Substitutions in a nanobody directed at a DUF1450 domain-containing protein

The target is a DUF1450 domain-containing protein from Bacillaceae, possibly just one domain of it: MRVNRIECCLINRLNGSDELLSSLEEKENVRIETFNCIGNCLICSTKFHTILNGNRYVADTPDELKKLIVSNL

The starting binder is a 123-residue nanobody: QVQLQESGGGLVQAGGSLRLSCTTSGLISLINAVSWFRQAPGEEREFVGAIIVSDGYTDYADSVKGRFTISRDNAKNTFYLQMNSLKTEDTAVYYCAAVILDRSRRDRLYFYWGQGTQVTVSS

Structure prediction before any mutation:
């Protein structure tokens, strides 16, 4: 099985994405890599975003972001 | 390993200002971020804002953006939450947390919490 790589920003995790990312790591053969910034800092302040296997996904809520991640694993 | 103590809470009128302090001690070199959270009675704990220790980058929840500012003192063991233009909706117990990112444990986050300080905003 491949390991899916998710890059995220620390403040998004604190603002609500940590719980969803931790749950994905347990279930989906996912590795989380956390940075101070993953680019596009204005998005970090208003939306939730990750880079999954090199592709950026953005959503208004952690639940919407989770759906995007799961559908593209 | 990290201890935190909040202070500076109290009663303030709507439109007023208040500054909270968060003093850290222990293994403070391990801290990646200091974050403020708040909790009103019957509600879940809500993210307020955070400062990244390594570069001073700050960001905030939408509900407080433009009104609250996080800063750090020159001695580097105390963090502040400056709260301006306070509203009755800001009434809550405010917590600071030290956030440690453990890269050896697959980027697991560890939180060390203070005991909280009450902020009450009257109309």
């Amino acid at each position: 099985m491949r390991v899916n790589r998710i890059e995220c920003c620390l403040i998004n995790r604190l603002n609500g994405s940590d719980e969803l990312l931790s749950s994905l790591e347990e279930k989906e053969n996912v590795r989380i890599e956390t940075f101070n910034c993953i680019g596009n800092c204005l998005i970090c302040s208003t939306k939730f975003h990750t880079i999954l296997n090199g592709n950026r996904y953005v959503a208004d809520t952690p639940d919407e972001l989770k759906k995007l991640i799961v559908s593209n694993l | 390993q990290v201890q935190l103590q909040e202070s500076g809470g109290g009663l303030v009128q709507a439109g007023g200002s208040l500054r909270l302090s968060c003093t850290t001690s222990g293994l403070i070199s391990l801290i990646n971020a200091v974050s403020w959270f708040r909790q009103a009675p019957g509600e879940e704990r809500e993210f307020v804002g955070a400062i990244i220790v390594s570069d001073g980058y700050t960001d905030y929840a939408d509900s407080v953006k433009g009104r609250f500012t996080i800063s750090r003192d020159n001695a580097k063991n105390t963090f502040y939450l400056q709260m301006n233009s306070l509203k009755t909706e800001d009434t809550a117990v405010y917590y600071c947390a030290a956030v440690i990112l453990d890269r050896s444990r697959r980027d697991r986050l560890y939180f060390y919490w203070g005991q909280g300080t009450q902020v009450t905003v009257s109309s």

Both chains are numbered sequentially, without an antibody numbering scheme. The site on the target includes the helical residues Leu10, Ile11, Arg13, Leu14, Asn15, Asp18, Glu25 and Cys44 to Thr46, a strand from Val30 to Thr34, and the loop residue Asn36. The binder meets it mainly through its CDR2 and CDR3 loops. Nothing here is measured: every structure and outcome is a computed prediction. Each candidate is built from, and compared with, the current lead, initially the starting binder.

With D59W in CDR2, predicted binding seems weaker than for the current lead. The binder's Asp59 rests against target Ile11 and Ser45 and hydrogen-bonds to the Ser45 backbone. With tryptophan no reliable complex emerges, perhaps because the large ring has too little room.

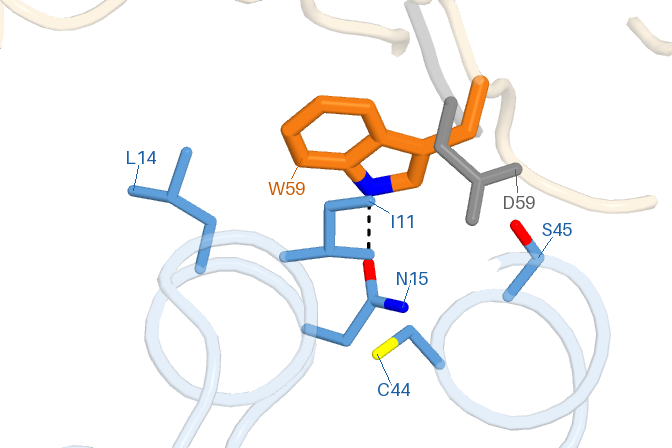
D59W near target Ile11, Cys44 and Ser45, with the old side chain gray, the new one orange and target residues blue. These views use one predicted model apiece and draw its polar contacts as dashes; the discussion ignores those that don't recur across predictions.

Following I52L in CDR2, the modelled complex shows essentially unchanged binding. Leucine keeps isoleucine's contacts with target Leu10 and Ile11 and also reaches Asn36. Either shape apparently suits this greasy patch, and the current lead stays.

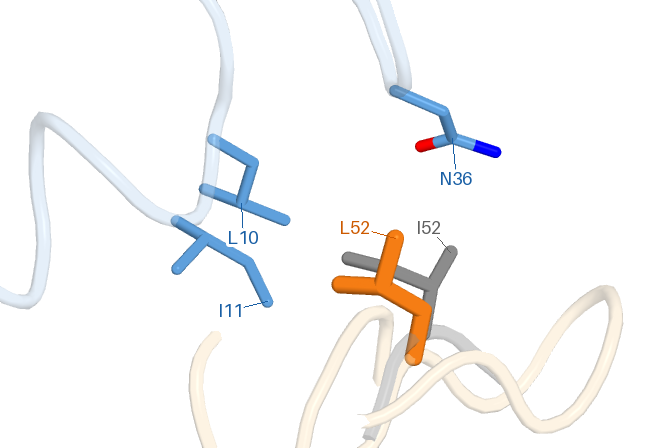
I52L beside target Leu10, Ile11 and Asn36.

In the R106N candidate, the predicted interaction is strengthened. The binder's Arg106, in CDR3, only grazes target Glu25 and Ile32. Asparagine hydrogen-bonds to Glu25 and the backbone of Val30 and Ile32, and lies against Arg31 and Ile32. Its short amide can both donate and accept hydrogen bonds, which probably suits an exposed strand edge. This becomes the current lead.

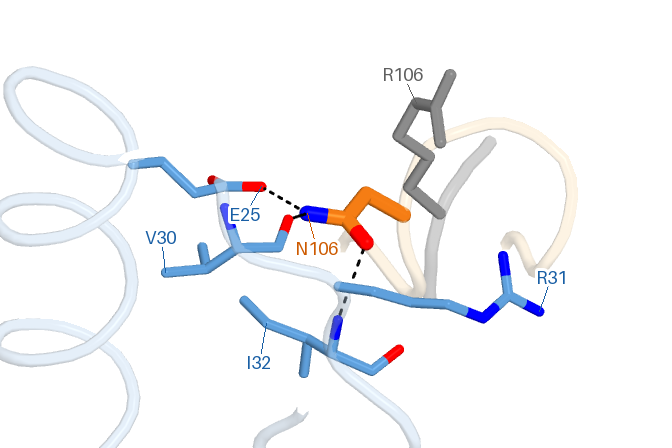
R106N among target Glu25, Val30, Arg31 and Ile32.

If we introduce R103S+D107W in CDR3, we expect looser binding. The binder's Arg103 and Asp107 both hydrogen-bond to target Thr34, and Asp107's backbone bonds to Arg13. Serine makes no lasting contact, while tryptophan engages Glu25 and Ile32 instead. Binder Asn106 also loses its bonds to target Glu25 and Val30, so the loop's polar network seems disrupted.

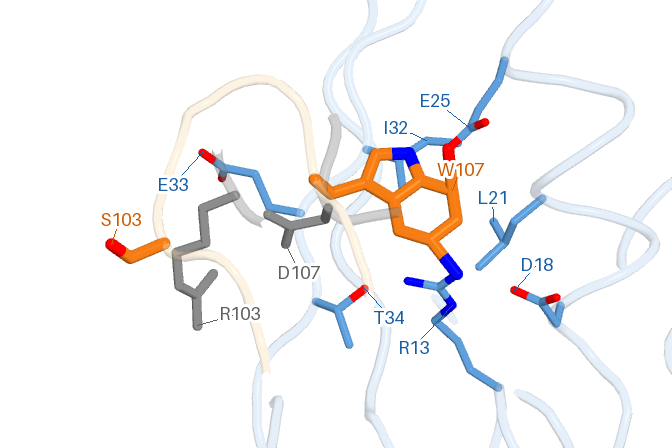
R103S+D107W with target Arg13, Glu25, Ile32 and Thr34.

R108E+F111V, also in CDR3, is predicted to leave the binder far less able to bind. The binder's Arg108 only brushes target Arg13, while Phe111 covers Leu14. The candidate has no dependable pose. Losing the aromatic cover could be responsible, as could reversing a charge.

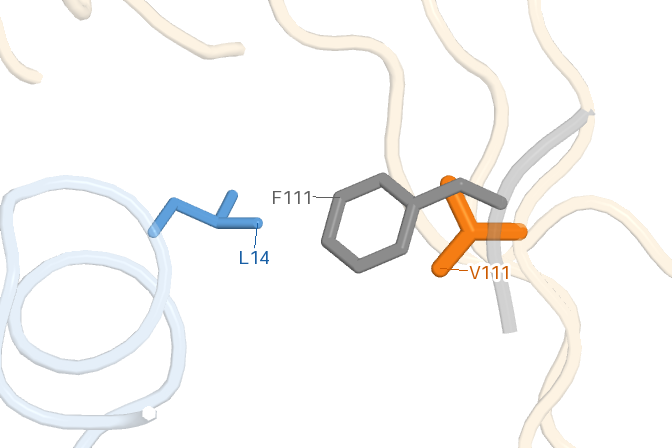
F111V near target Leu14, with the variant laid onto the earlier design's pose.

Computed binding strength for S54A+F111Y seems level with the current lead, which stays. In CDR2, alanine gives up the hydrogen bond from binder Ser54 to target Asn36. Tyr111 keeps the ring against target Leu14 and adds a hydrogen bond to Asp18. The changes may cancel, or each may matter little.

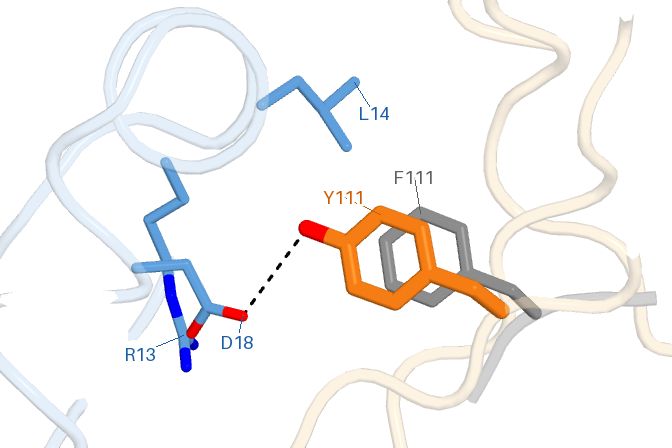
F111Y beside target Arg13, Leu14 and Asp18.

Following I52V+L109M, the modelled complex shows impaired binding. The binder's Val52 keeps target Ile11 and adds Asn36. In CDR3, Met109 retains target Arg13 and Asp18 but trades Leu10 for Leu14, and binder Asp107 loses contact with target Glu33. These modest shifts do not clearly explain the decline.

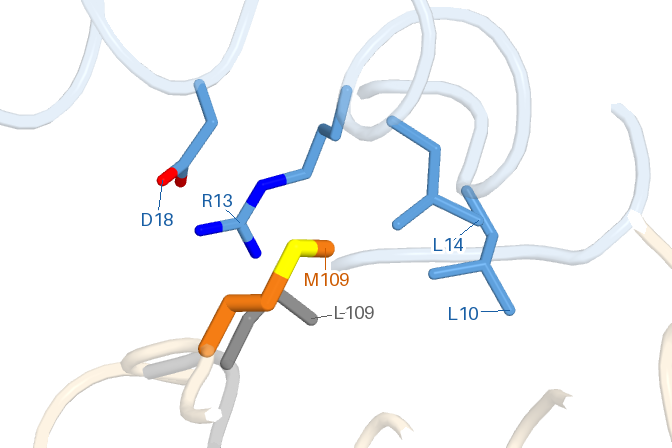
L109M with target Leu10, Arg13, Leu14 and Asp18.

In the S54A+N106R candidate, the predicted interaction is weakened. The binder's Ala54 cannot hydrogen-bond to target Asn36. Arg106 bonds to the backbone of target Glu25 and Val30 but loses asparagine's hold on Arg31 and Ile32. This reversal of the earlier helpful substitution is the likelier cause.

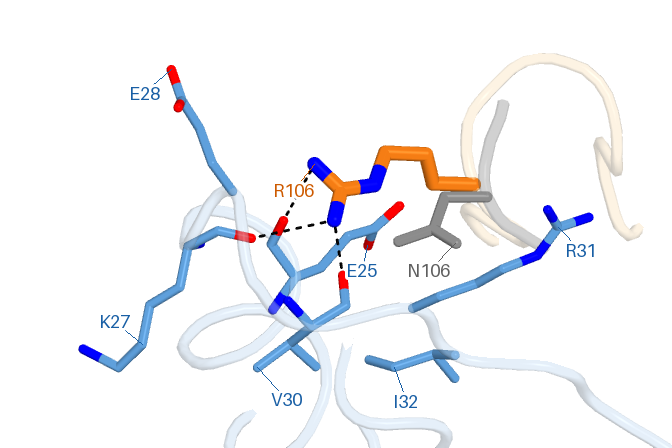
N106R near target Glu25, Val30, Arg31 and Ile32.

If we introduce I52L+Y57Q+F111W, we expect tighter binding. The binder's Leu52 spans target Leu10, Ile11 and Asn36, where isoleucine in the current lead touches only Ile11. In CDR2, Gln57 largely gives up tyrosine's contact with target Ile11. Trp111 still covers target Leu14 and adds a hydrogen bond to Asp18, as its ring NH allows, and binder Ala33 now meets Leu14 too. No single substitution can be credited, and all three enter the current lead.

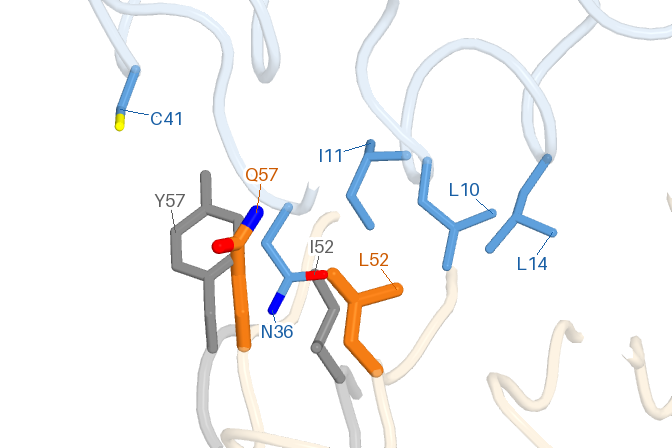
I52L+Y57Q with target Leu10, Ile11 and Asn36.

D59S+L101I is predicted to leave the binder better able to bind. The binder's Ser59 keeps target Ile11 but lets go of Ser45, as does framework Lys65. In CDR3, Ile101 keeps leucine's contact with target Thr34 and adds Leu10. Better hydrophobic packing or the removal of a charge beside Ile11 could explain the gain. This becomes the current lead.

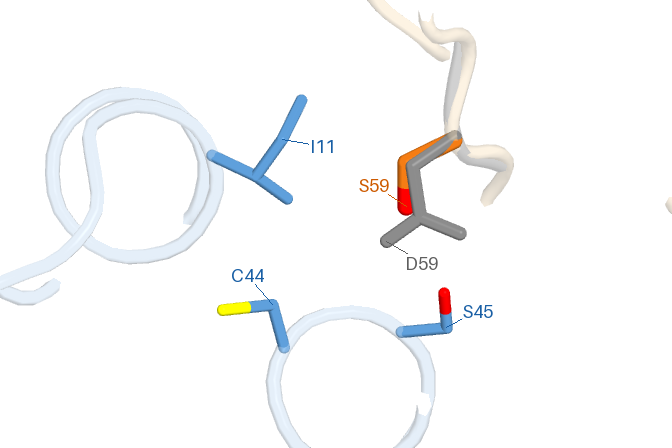
D59S beside target Ile11, Cys44 and Ser45.

With S35R in CDR1, predicted binding seems much weaker than for the current lead. The binder's Ser35 hardly reaches target Leu14, whereas arginine hydrogen-bonds to its backbone. However, binder Trp111 loses its bond to target Asp18, and Asn106 switches from the side chain of target Glu25 to its backbone. The bulky, charged newcomer probably unsettles the surrounding fit.

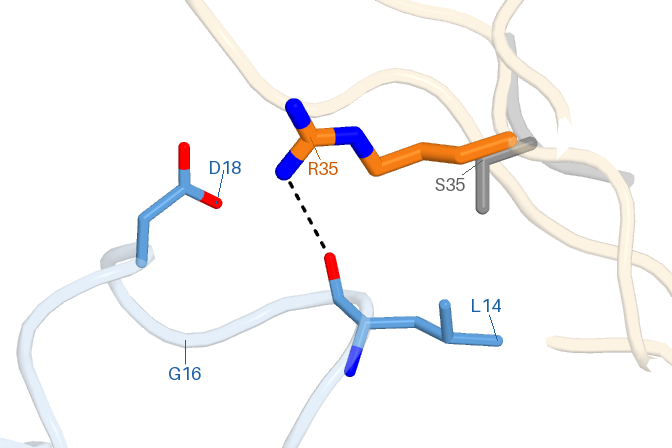
S35R near target Leu14, Gly16 and Asp18.

Following S35W+R103L, the modelled complex shows severely impaired binding, and no credible pose remains. Tryptophan may crowd the space between binder Ser35 and target Leu14, while leucine's side chain cannot replace Arg103's hydrogen bond to the target Thr34 backbone.

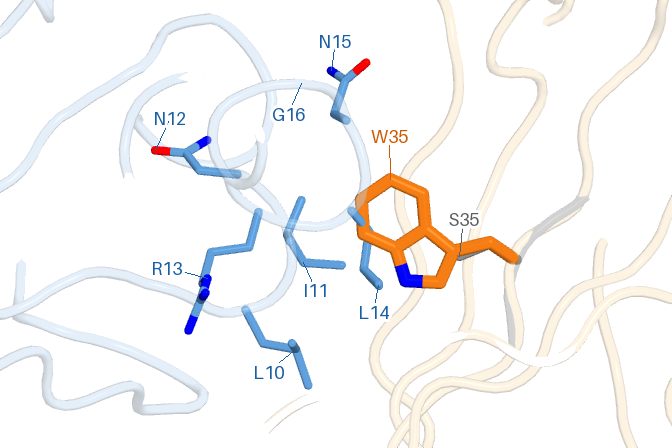
S35W near target Ile11, Leu14 and Asn15, with the variant laid onto the earlier design's pose.

In the I101L+L109V candidate, the predicted interaction is greatly weakened. The binder's Leu101 keeps target Thr34 but loses Leu10, while Val109 touches Arg13 and Asp18 as leucine does. Binder Asn106 also loses its bond to target Glu25. The drop is large for such conservative substitutions, and the contacts explain it only partly.

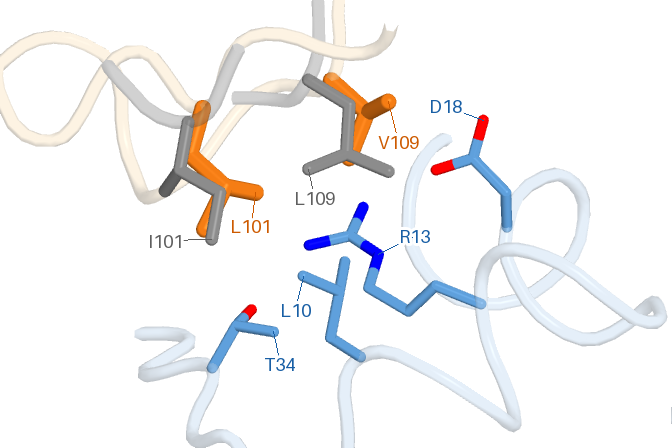
I101L+L109V with target Leu10, Arg13, Asp18 and Thr34.

If we introduce N106R alone, we expect much looser binding. Arginine forms a salt bridge with target Glu25 but abandons asparagine's bonds to the Val30 and Ile32 backbone, and binder Ile101 slips off target Thr34. An attractive charge pair apparently cannot replace a close fit to the strand.

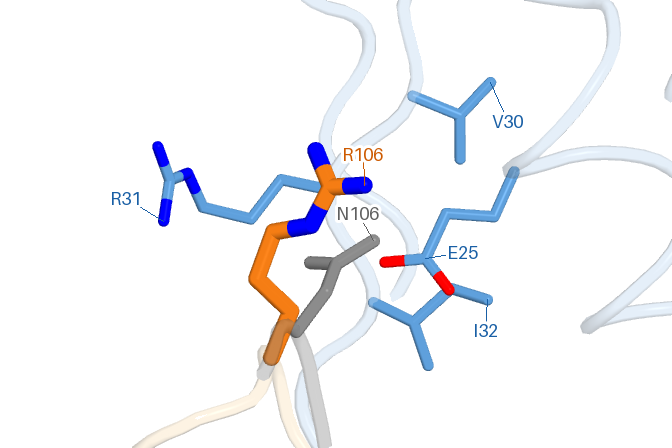
N106R beside target Glu25, Val30, Arg31 and Ile32.

N106G is predicted to leave the binder less able to bind. Glycine only skims target Glu25 and Ile32, and asparagine's hydrogen bonds disappear. This suggests that the amide contributes something itself, beyond being smaller than arginine.

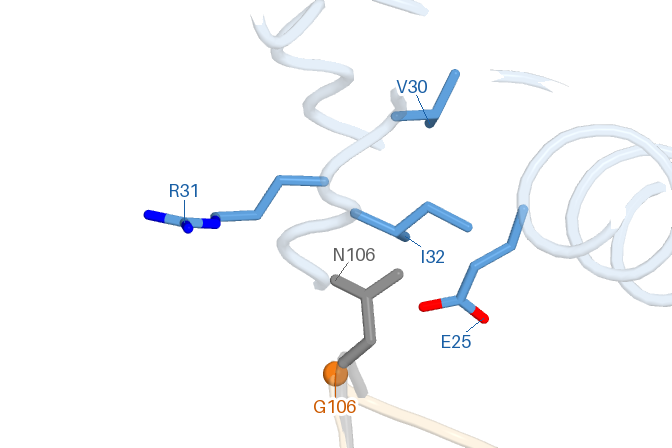
N106G with target Glu25, Val30, Arg31 and Ile32.

Computed binding strength for N32K+S59E+I101V seems far below that of the current lead. In CDR1, the binder's Lys32 hardly touches target Leu10, just like asparagine. Glu59 keeps target Ile11 and regains Ser45, but restores a negative charge. Val101 loses target Thr34 and nearly loses Leu10. Thinner packing and added charge are both plausible causes.

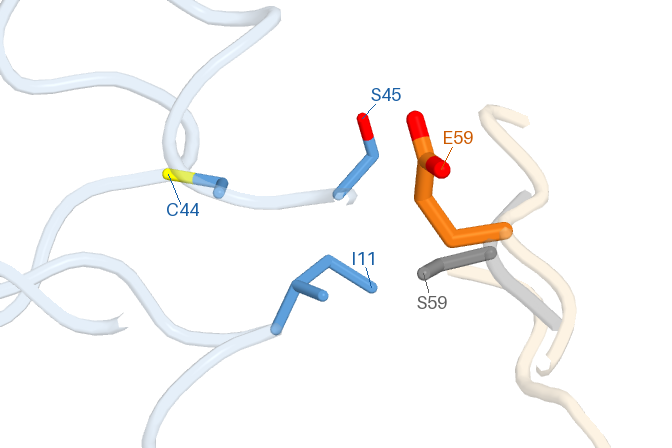
S59E near target Ile11, Cys44 and Ser45.

Following L52R, the modelled complex shows impaired binding. Arginine stays against target Leu10 and hydrogen-bonds to the side chain and backbone of Asn36, but leaves Ile11. Binder Asp55 loses its own bond to target Asn36, and binder Ala33 parts from target Leu14. The new bonds seem not to repay the lost hydrophobic contact.

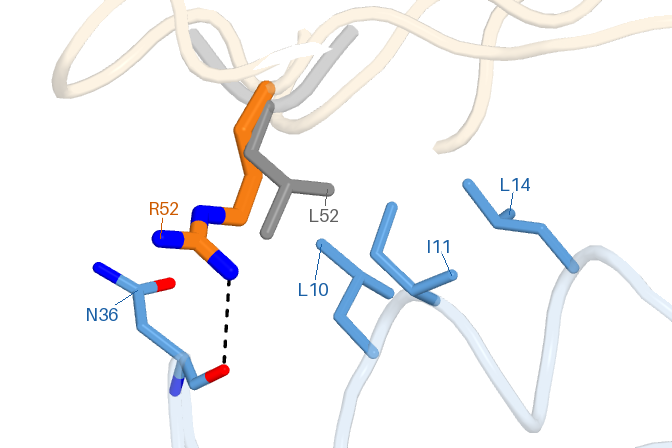
L52R among target Leu10, Ile11, Leu14 and Asn36.

In the S35H+L52I+D107T candidate, the predicted interaction is greatly weakened, with no trustworthy pose. Isoleucine served about as well as leucine at binder position 52 earlier. Suspicion therefore falls on histidine's bulk near target Leu14, or on losing Asp107, which lies along target Ile32 and Glu33 and bonds to Thr34.

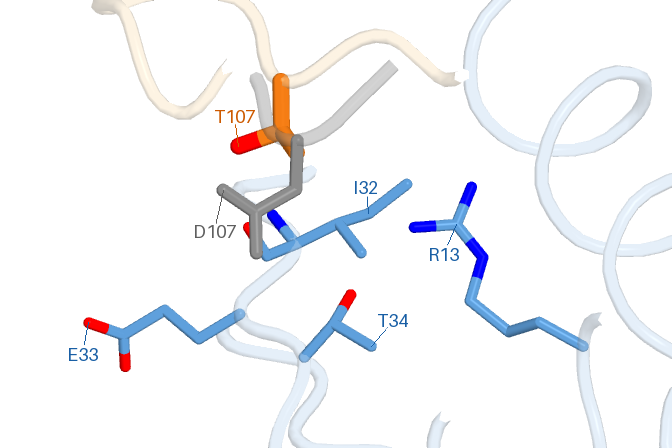
D107T near target Arg13, Ile32, Glu33 and Thr34, with the variant laid onto the earlier design's pose.

If we introduce S35G+L52P+D107L, we expect much looser binding. Again no convincing complex forms. Glycine may loosen the binder's fold near target Leu14, proline may distort CDR2 over Leu10 and Ile11, and leucine lacks a polar side chain for Thr34. Their effects cannot be separated.

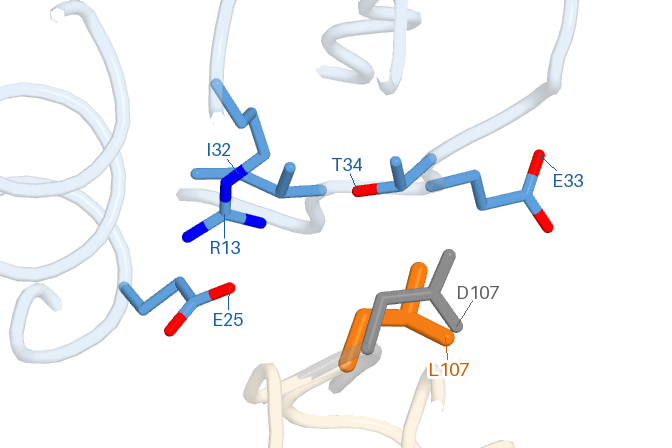
D107L with target Arg13, Ile32, Glu33 and Thr34.

The best design carries I52L+Y57Q+D59S+L101I+N106R's reverse, R106N, together with F111W. It is predicted to bind far better than the starting binder, with a confidently modelled interface: QVQLQESGGGLVQAGGSLRLSCTTSGLISLINAVSWFRQAPGEEREFVGAILVSDGQTSYADSVKGRFTISRDNAKNTFYLQMNSLKTEDTAVYYCAAVIIDRSRNDRLYWYWGQGTQVTVSS

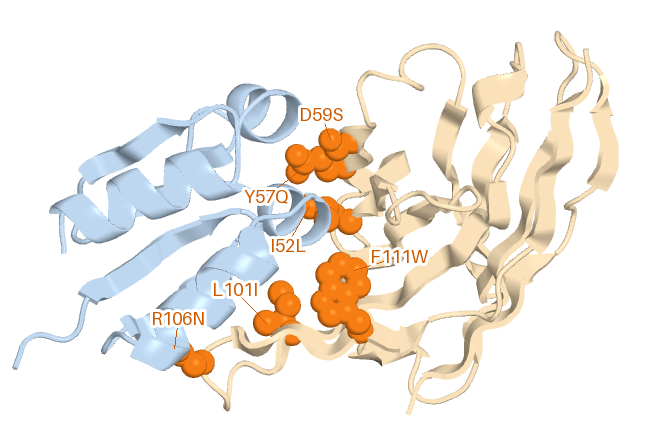
The whole final complex, with the target pale blue, the binder pale orange and side chains that differ from the start as orange spheres.

The predictions favor hydrophobic cover for the target's Leu10, Ile11 and Leu14. Binder Leu52 and Ile101 supply medium-sized aliphatic side chains around Leu10 and Ile11, while Ala33, Phe47, Val99 and Trp111 surround Leu14. An aromatic ring with a hydrogen-bond donor at position 111 also reaches target Asp18, beside which binder Leu109 sits, though that bond's benefit is never isolated.

Along the target's strand, the predictions favor well-placed polar groups. Binder Asn106, the best-supported choice, bonds to target Glu25 and the Val30 and Ile32 backbone. Binder Arg103 and Asp107 hold target Thr34 and appear worth keeping, although they are only ever changed alongside other residues. Binder Ser54 and Asp55 bond to target Asn36.

The predictions also favor serine at binder positions 35 and 59, and argue against bulky side chains there, arginine at 52, and arginine or glycine at 106. On this target, a new hydrogen bond or salt bridge is not expected to help if it costs the close contacts around it.